# Side-chain changes in a minibinder against an anti-proliferative domain protein

The target is an anti-proliferative protein domain-containing protein from Streptosporangiaceae.

Target sequence: MNASDGTAEARTAARWWADRLIEEADPDTGEDATDAAIWTARKLAQRPTLEQAEAFRQALEEAILDGPVSHPSWQTAIERDDPKWGSGLRDIGTDWGPDETLGNALEAAGLDGRSLGLLPAKTVMWISPGEVGVALGYGGQVQRLDVS

Starting binder: SVFLPNYSEEELMEILEILEKMPPKDLKALAKISPYLLFTVLASAYKELKKAGYKEEAEKALEIFEMVESFAEEEDNEEYKEFLKEIRELIKQ

Predicted starting complex, target first:
Amino acid sequence: MNASDGTAEARTAARWWADRLIEEADPDTGEDATDAAIWTARKLAQRPTLEQAEAFRQALEEAILDGPVSHPSWQTAIERDDPKWGSGLRDIGTDWGPDETLGNALEAAGLDGRSLGLLPAKTVMWISPGEVGVALGYGGQVQRLDVS
Amino acid sequence: SVFLPNYSEEELMEILEILEKMPPKDLKALAKISPYLLFTVLASAYKELKKAGYKEEAEKALEIFEMVESFAEEEDNEEYKEFLKEIRELIKQ
Repeated sequence: MNASDGTAEARTAARWWADRLIEEADPDTGEDATDAAIWTARKLAQRPTLEQAEAFRQALEEAILDGPVSHPSWQTAIERDDPKWGSGLRDIGTDWGPDETLGNALEAAGLDGRSLGLLPAKTVMWISPGEVGVALGYGGQVQRLDVS
Repeated sequence: SVFLPNYSEEELMEILEILEKMPPKDLKALAKISPYLLFTVLASAYKELKKAGYKEEAEKALEIFEMVESFAEEEDNEEYKEFLKEIRELIKQ
């Protein structure tokens, strides 16, 4: 694995989260979901404008470059030729609500909790040299994003 | 990090009316699929409507909050308890 400055990884990660804000589909959370609950969840949320979503994308990309990409484990993963080395030290996610990285990016974009509800709950993204993975739901299968 | 939603008083009243009319089954389902939004909108409704002098509506929001809280306690986990603690602190501010 060649050295990575994290630019492609940060762009890929930020784009993935921002797309959640503008896509119409919400994930089905299981057998307990009802049409009324899904309709109400969509009514409570507020879709940002494309301009706001782009502002969020940019703020998140910068936060990832300043945080996960700048974490010492990034260089160690490169040196070990093991992109998953220390990946838990570079994750971002939503659990019951967005973590600080996601929340700060939303705030920088002029968004509030109405748009936060568009992000999938219980989601973790791991950011590594050459690899960005995301798991939807606790115990969900890791989906590797196309880093280009 | 907990960010309260930015609804107008009119929007909060419309939302509260919707939630008040939801059968308990649907409200429980909503609490499972969108807990962050549901708890934060109820906290915002309580806080903002109380401040605006709509005491009955604010108390209804709190009643629904407590009902939803009781549904979610059946799922019981530590991250969930921390989330609720943060929301209740925001209500007090």

All structures and binding effects described here are computed predictions, and none has been measured.

## The rim of the interface and the contacts around target W96

The first variant makes the substitution A72V in binder helix 4, where the alanine has no steady contact with the target. It is favored by the calculation and becomes the running best. The valine makes no steady contact either, and binder F3 loses touch with target L116, so the contacts do not explain the gain.

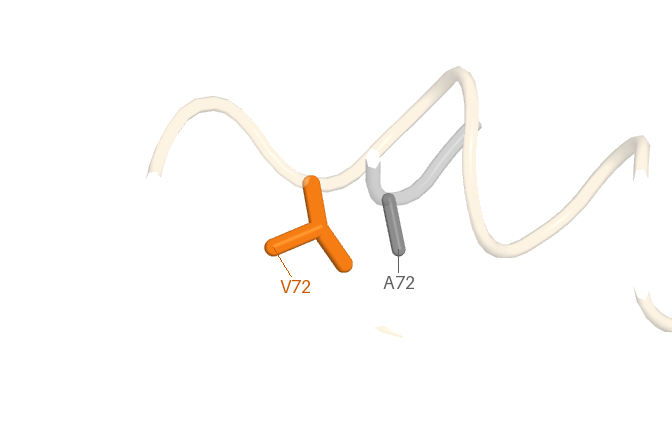
A72V, with no target residue near enough to draw; close-ups show the old side chain in gray, the new one in orange and target residues in blue. The close-ups each come from a single predicted structure, whose polar contacts are dashed; only those that persist from model to model count as bonds in the text.

In I33T/F39M/E74A, binder I33 in helix 2 starts out against target T29, A37 and I38. Binder F39 in helix 3 and E74 in a loop both touch target W96, and E74 forms a salt bridge with target K122. The calculation strongly disfavors this variant and finds no reliable bound arrangement. Losing nonpolar surface and a charge pair together may be too much, but the effects cannot be separated.

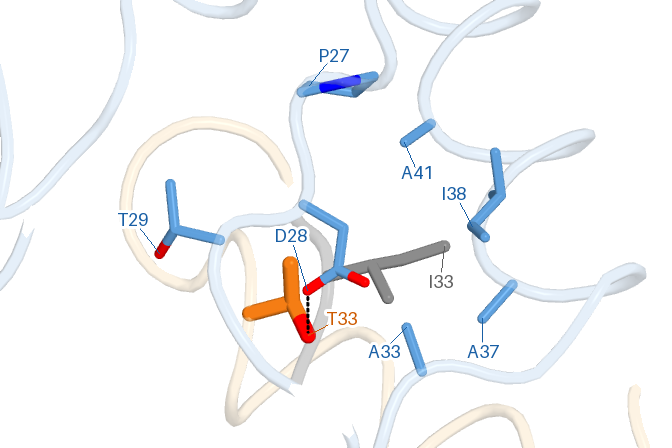
I33T, with target residues including T29, A37 and I38.

A29Q/Y80I changes a helix 2 alanine that grazes target D32, A33, T34 and A37, and a helix 5 tyrosine resting on target W96. It is heavily disfavored. Q29 still only brushes the target and I80 still meets W96, but binder K32 loses its salt bridge to target D32, I33 leaves target T29, and F39 leaves W96. Either substitution might be unsettling its neighbors.

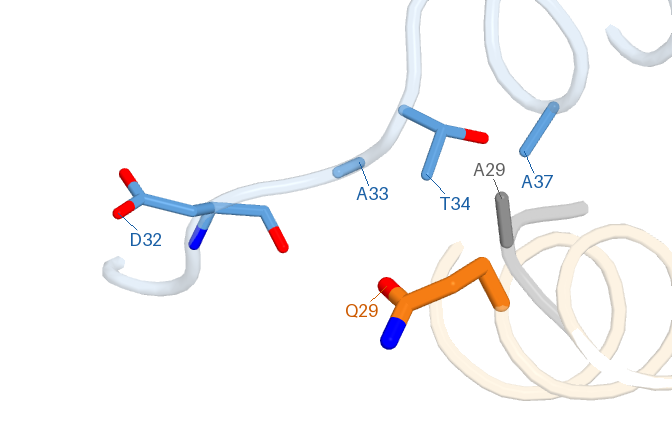
A29Q, with target D32, A33, T34 and A37.

## The N-terminal loop and helix 2

Y7H replaces a binder loop tyrosine that hydrogen-bonds to the backbone of target L44 and lies against target R114. The calculation is essentially indifferent, and the running best keeps tyrosine. Histidine preserves both interactions, suggesting that either ring can supply the flat face and hydrogen-bond donor used here.

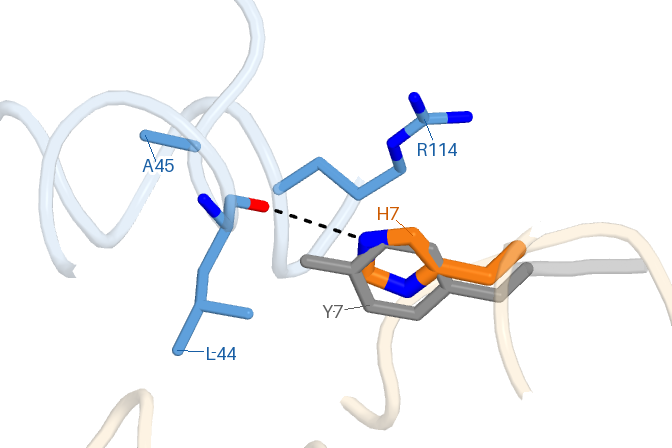
Y7H, with target L44, A45 and R114.

S1L/D26Y/N77I alters three polar binder residues. S1 makes a backbone hydrogen bond with target P98, D26 in helix 2 bonds to target T34 and touches A36, and loop residue N77 bonds to target Y138. The variant is strongly disfavored, and no trustworthy complex emerges. Isoleucine cannot make a side-chain hydrogen bond and tyrosine is much bulkier than aspartate, so lost polar pairing is a plausible cause.

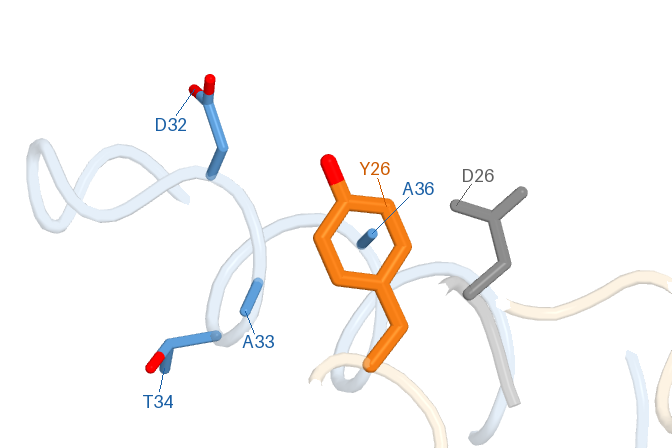
D26Y, with target D32, A33, T34 and A36.

I33R changes only the binder isoleucine lying on target T29, A37 and I38. The calculation disfavors it by a wide margin. Arginine merely skims target I38 and A121. The salt bridge from binder K32 to target D32 disappears, as do the contacts of binder F3 with target E107 and binder L37 with target A45. A long, charged side chain probably fits this largely nonpolar patch poorly and shifts the whole binder.

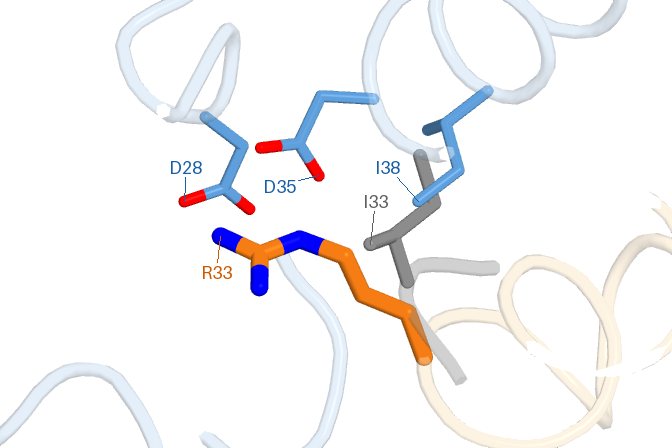
I33R, with the old binder laid onto the new pose and target D28, D35 and I38 drawn.

Next comes I18V/L30I/E74N. Binder I18 in helix 1 touches target W39 and K43, L30 in helix 2 covers target A37, T40 and A41, and E74 meets target W96 and K122. This combination is sharply disfavored, leaving no dependable model of the complex. The substitutions look mild, but they shorten one side chain, move a branch point and remove a charge, and any of these could matter.

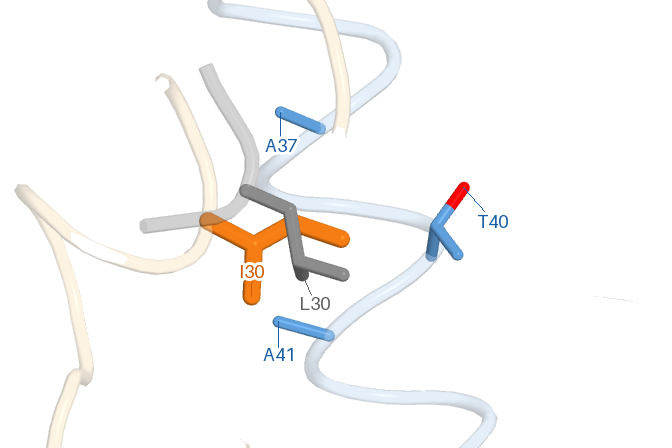
L30I, with target A37, T40 and A41.

V2I/A29S/Y80K involves a binder loop valine with no steady target contact, the alanine that grazes the target around T34, and the tyrosine on target W96. The calculation favors it, and all three substitutions enter the running best. I2 remains out of contact, S29 hydrogen-bonds to the backbone of target T34, and K80 stays on W96, presumably through its hydrocarbon stem.

Binder K32 trades its salt bridge with target D32 for a backbone hydrogen bond to target K122, while binder E74 loses its bridge to K122. Binder I33 and P35 gain contacts with target A33 and A121, respectively. A small hydroxyl may suit position 29 better than glutamine's longer amide, though neither was tested alone.

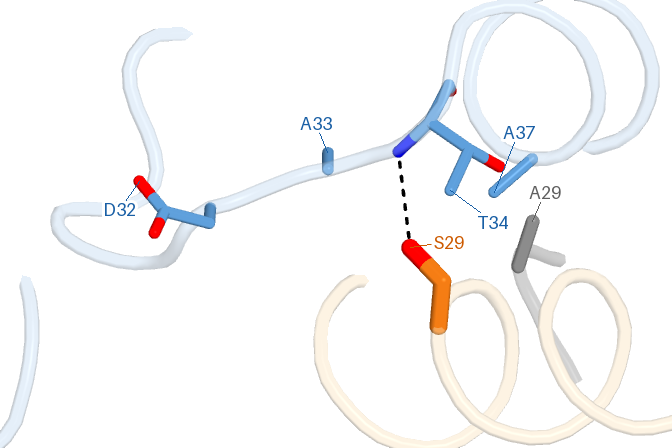
A29S, with target D32, A33, T34 and A37.

P5T/I33L changes the binder loop proline on target G113 and R114, and the isoleucine now touching target T29, A33, A37 and I38. It is disfavored by the calculation. Both new residues keep the same partners, and binder N77 loses a hydrogen bond to target D95. Proline's rigidity or isoleucine's exact shape may matter, but the contacts do not settle this.

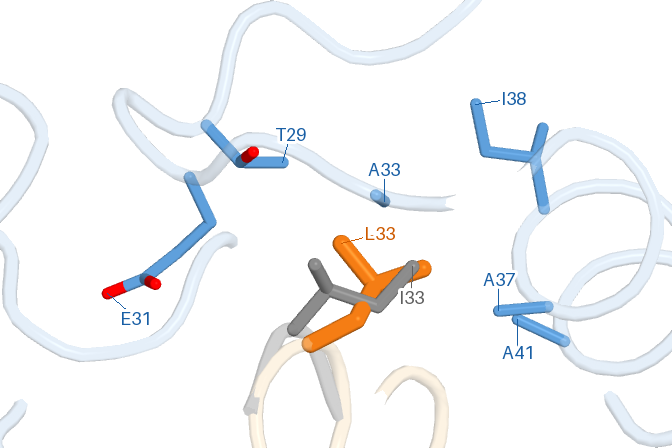
I33L, with target residues including T29, A33, A37 and I38.

## The helical core and its flanking contacts

M13K/A43L alters binder positions in helices 1 and 3, neither in steady contact with the target. This variant is favored by the calculation and is carried forward as the running best. Neither new side chain engages the target, but binder L4 gains a backbone-to-backbone hydrogen bond with target G113, and binder Y36 leaves target P98. The benefit may be indirect, arising from how the binder's helices settle.

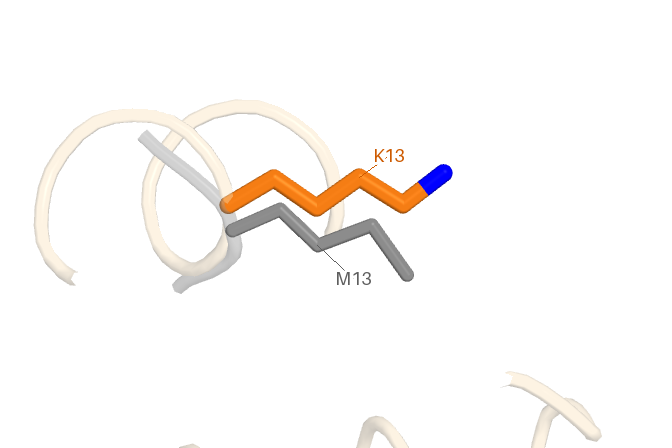
M13K, with no target residue near enough to draw.

In F3L/D26P, the binder phenylalanine initially spans target P98, G103, L106, E107 and L116, while the aspartate bonds to target T34 and touches A36. The calculation disfavors the pair. L3 reaches target L106, D112 and L116 but misses the rest of the ring's footprint. P26 keeps A36 without the hydrogen bond, and binder Y36 regains target P98. Reduced coverage and the missing bond are both plausible costs.

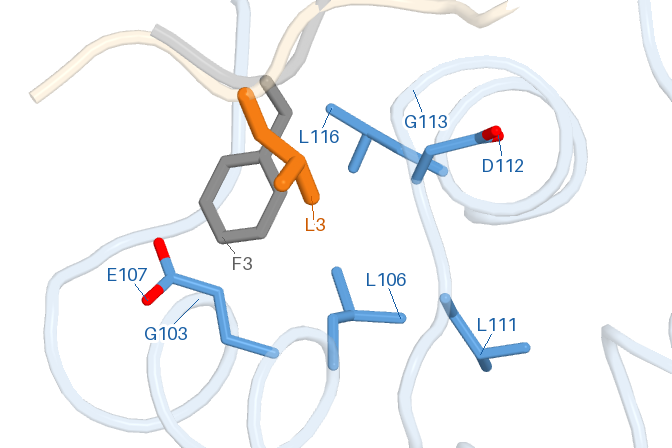
F3L, with target residues including G103, L106, E107 and L116.

I18V/V72I changes the binder isoleucine on target W39 and K43, and the valine that in the running best now reaches target W96. It is disfavored. V18 only grazes target T40, while I72 stays on W96. Binder E14 loses its salt bridge to target K43, and binder E75 its hydrogen bond to W96. Valine may be too short at position 18, although the other substitution could also be responsible.

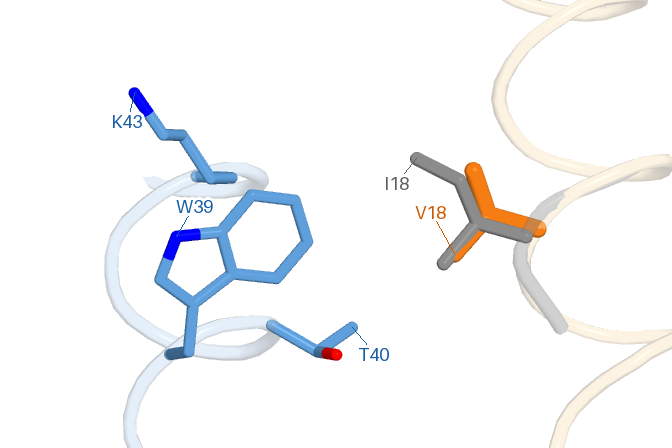
I18V, with target W39, T40 and K43.

V72I on its own enlarges that same binder valine beside target W96. The calculation disfavors it too. Isoleucine keeps the contact, so the contacts offer no explanation. Since valine is preferred to both alanine and isoleucine, the site may have a narrow size optimum. The previous result therefore cannot be pinned on I18V.

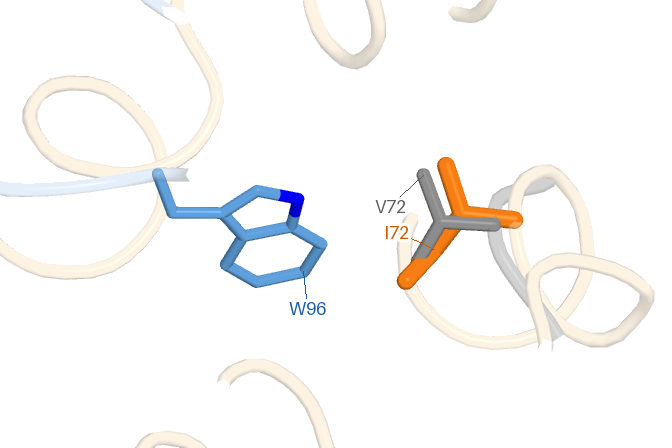
V72I, with target W96.

F3A/L37I/F83M alters the binder ring spanning target P98 to L116, a helix 3 leucine on target L44, A45 and G117, and a helix 5 phenylalanine on target W96. The variant is strongly disfavored. A3 scarcely reaches target G113, I37 keeps L44 but exchanges its other partners for target R114, and M83 remains on W96.

Binder S29 gains a bond to the backbone of target D32, but binder L4 and K32 lose their backbone hydrogen bonds and P5 leaves R114. Removing the ring at position 3 probably loosens the N-terminal loop, though the other substitutions may contribute.

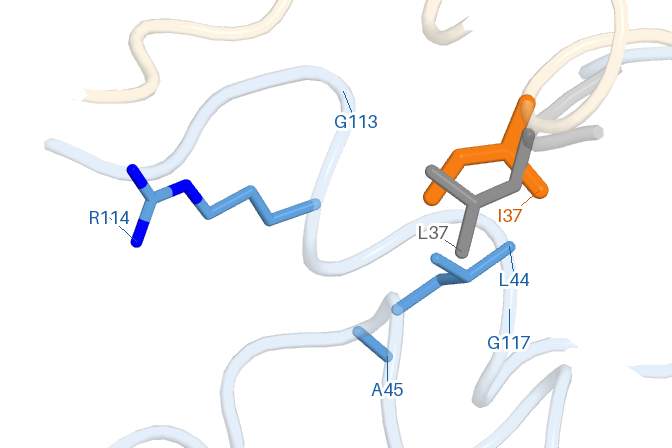
L37I, with target L44, A45, G113, R114 and G117.

E11D/M22F changes a binder helix 1 glutamate salt-bridged to target R114 and a loop methionine on target T40. The calculation disfavors it heavily. D11 has no steady target contact, while F22 touches target A36 as well as T40. Aspartate keeps the charge but seems too short to reach the arginine, and the rigid ring may carry its own cost.

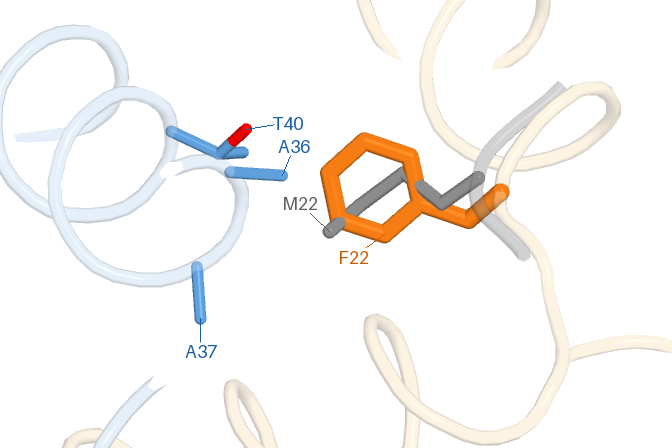
M22F, with target A36, A37 and T40.

## The interface as a whole

The best design overall carries V2I/M13K/A29S/A43L/A72V/Y80K. The calculation strongly favors it over the starting binder and models its interface with confidence.

Final binder: SIFLPNYSEEELKEILEILEKMPPKDLKSLAKISPYLLFTVLLSAYKELKKAGYKEEAEKALEIFEMVESFVEEEDNEEKKEFLKEIRELIKQ

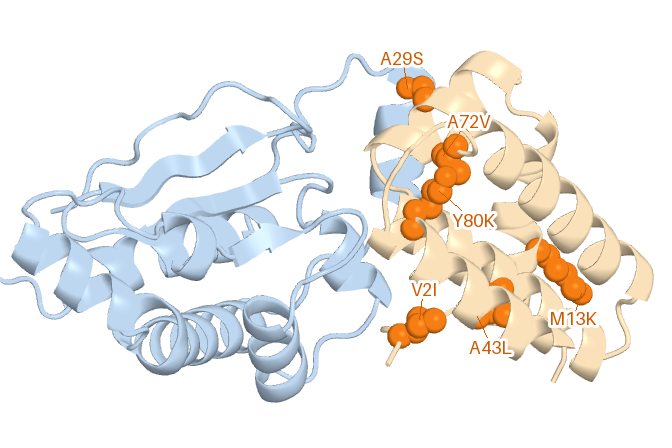
The final complex, with the target in pale blue, the binder in pale orange and the side chains that differ from the start as orange spheres.

The predictions favor a binder that covers the target helix running from A36 to A45 with well-fitted nonpolar side chains: I15, I18, M22, L30, I33, L37 and V41. Target W96 is surrounded by binder P35, Y36, F39, V72, K80, F83 and L84, with valine the preferred size at position 72. In the N-terminal loop, the favored designs keep the broad ring of F3 and the proline at 5, and position 7 accepts tyrosine or histidine.

The favored polar contacts pair binder E11 and E14 with target R114 and K43, binder D26 and S29 with target T34, binder E75 with target K122, and binder N77 with target Y138.

The clearest substitutions to avoid are arginine at binder position 33 and isoleucine at 72, each disfavored alone. Evidence from combined substitutions also argues, less directly, against shrinking F3, shortening E11 or removing the hydrogen-bonding side chain of D26.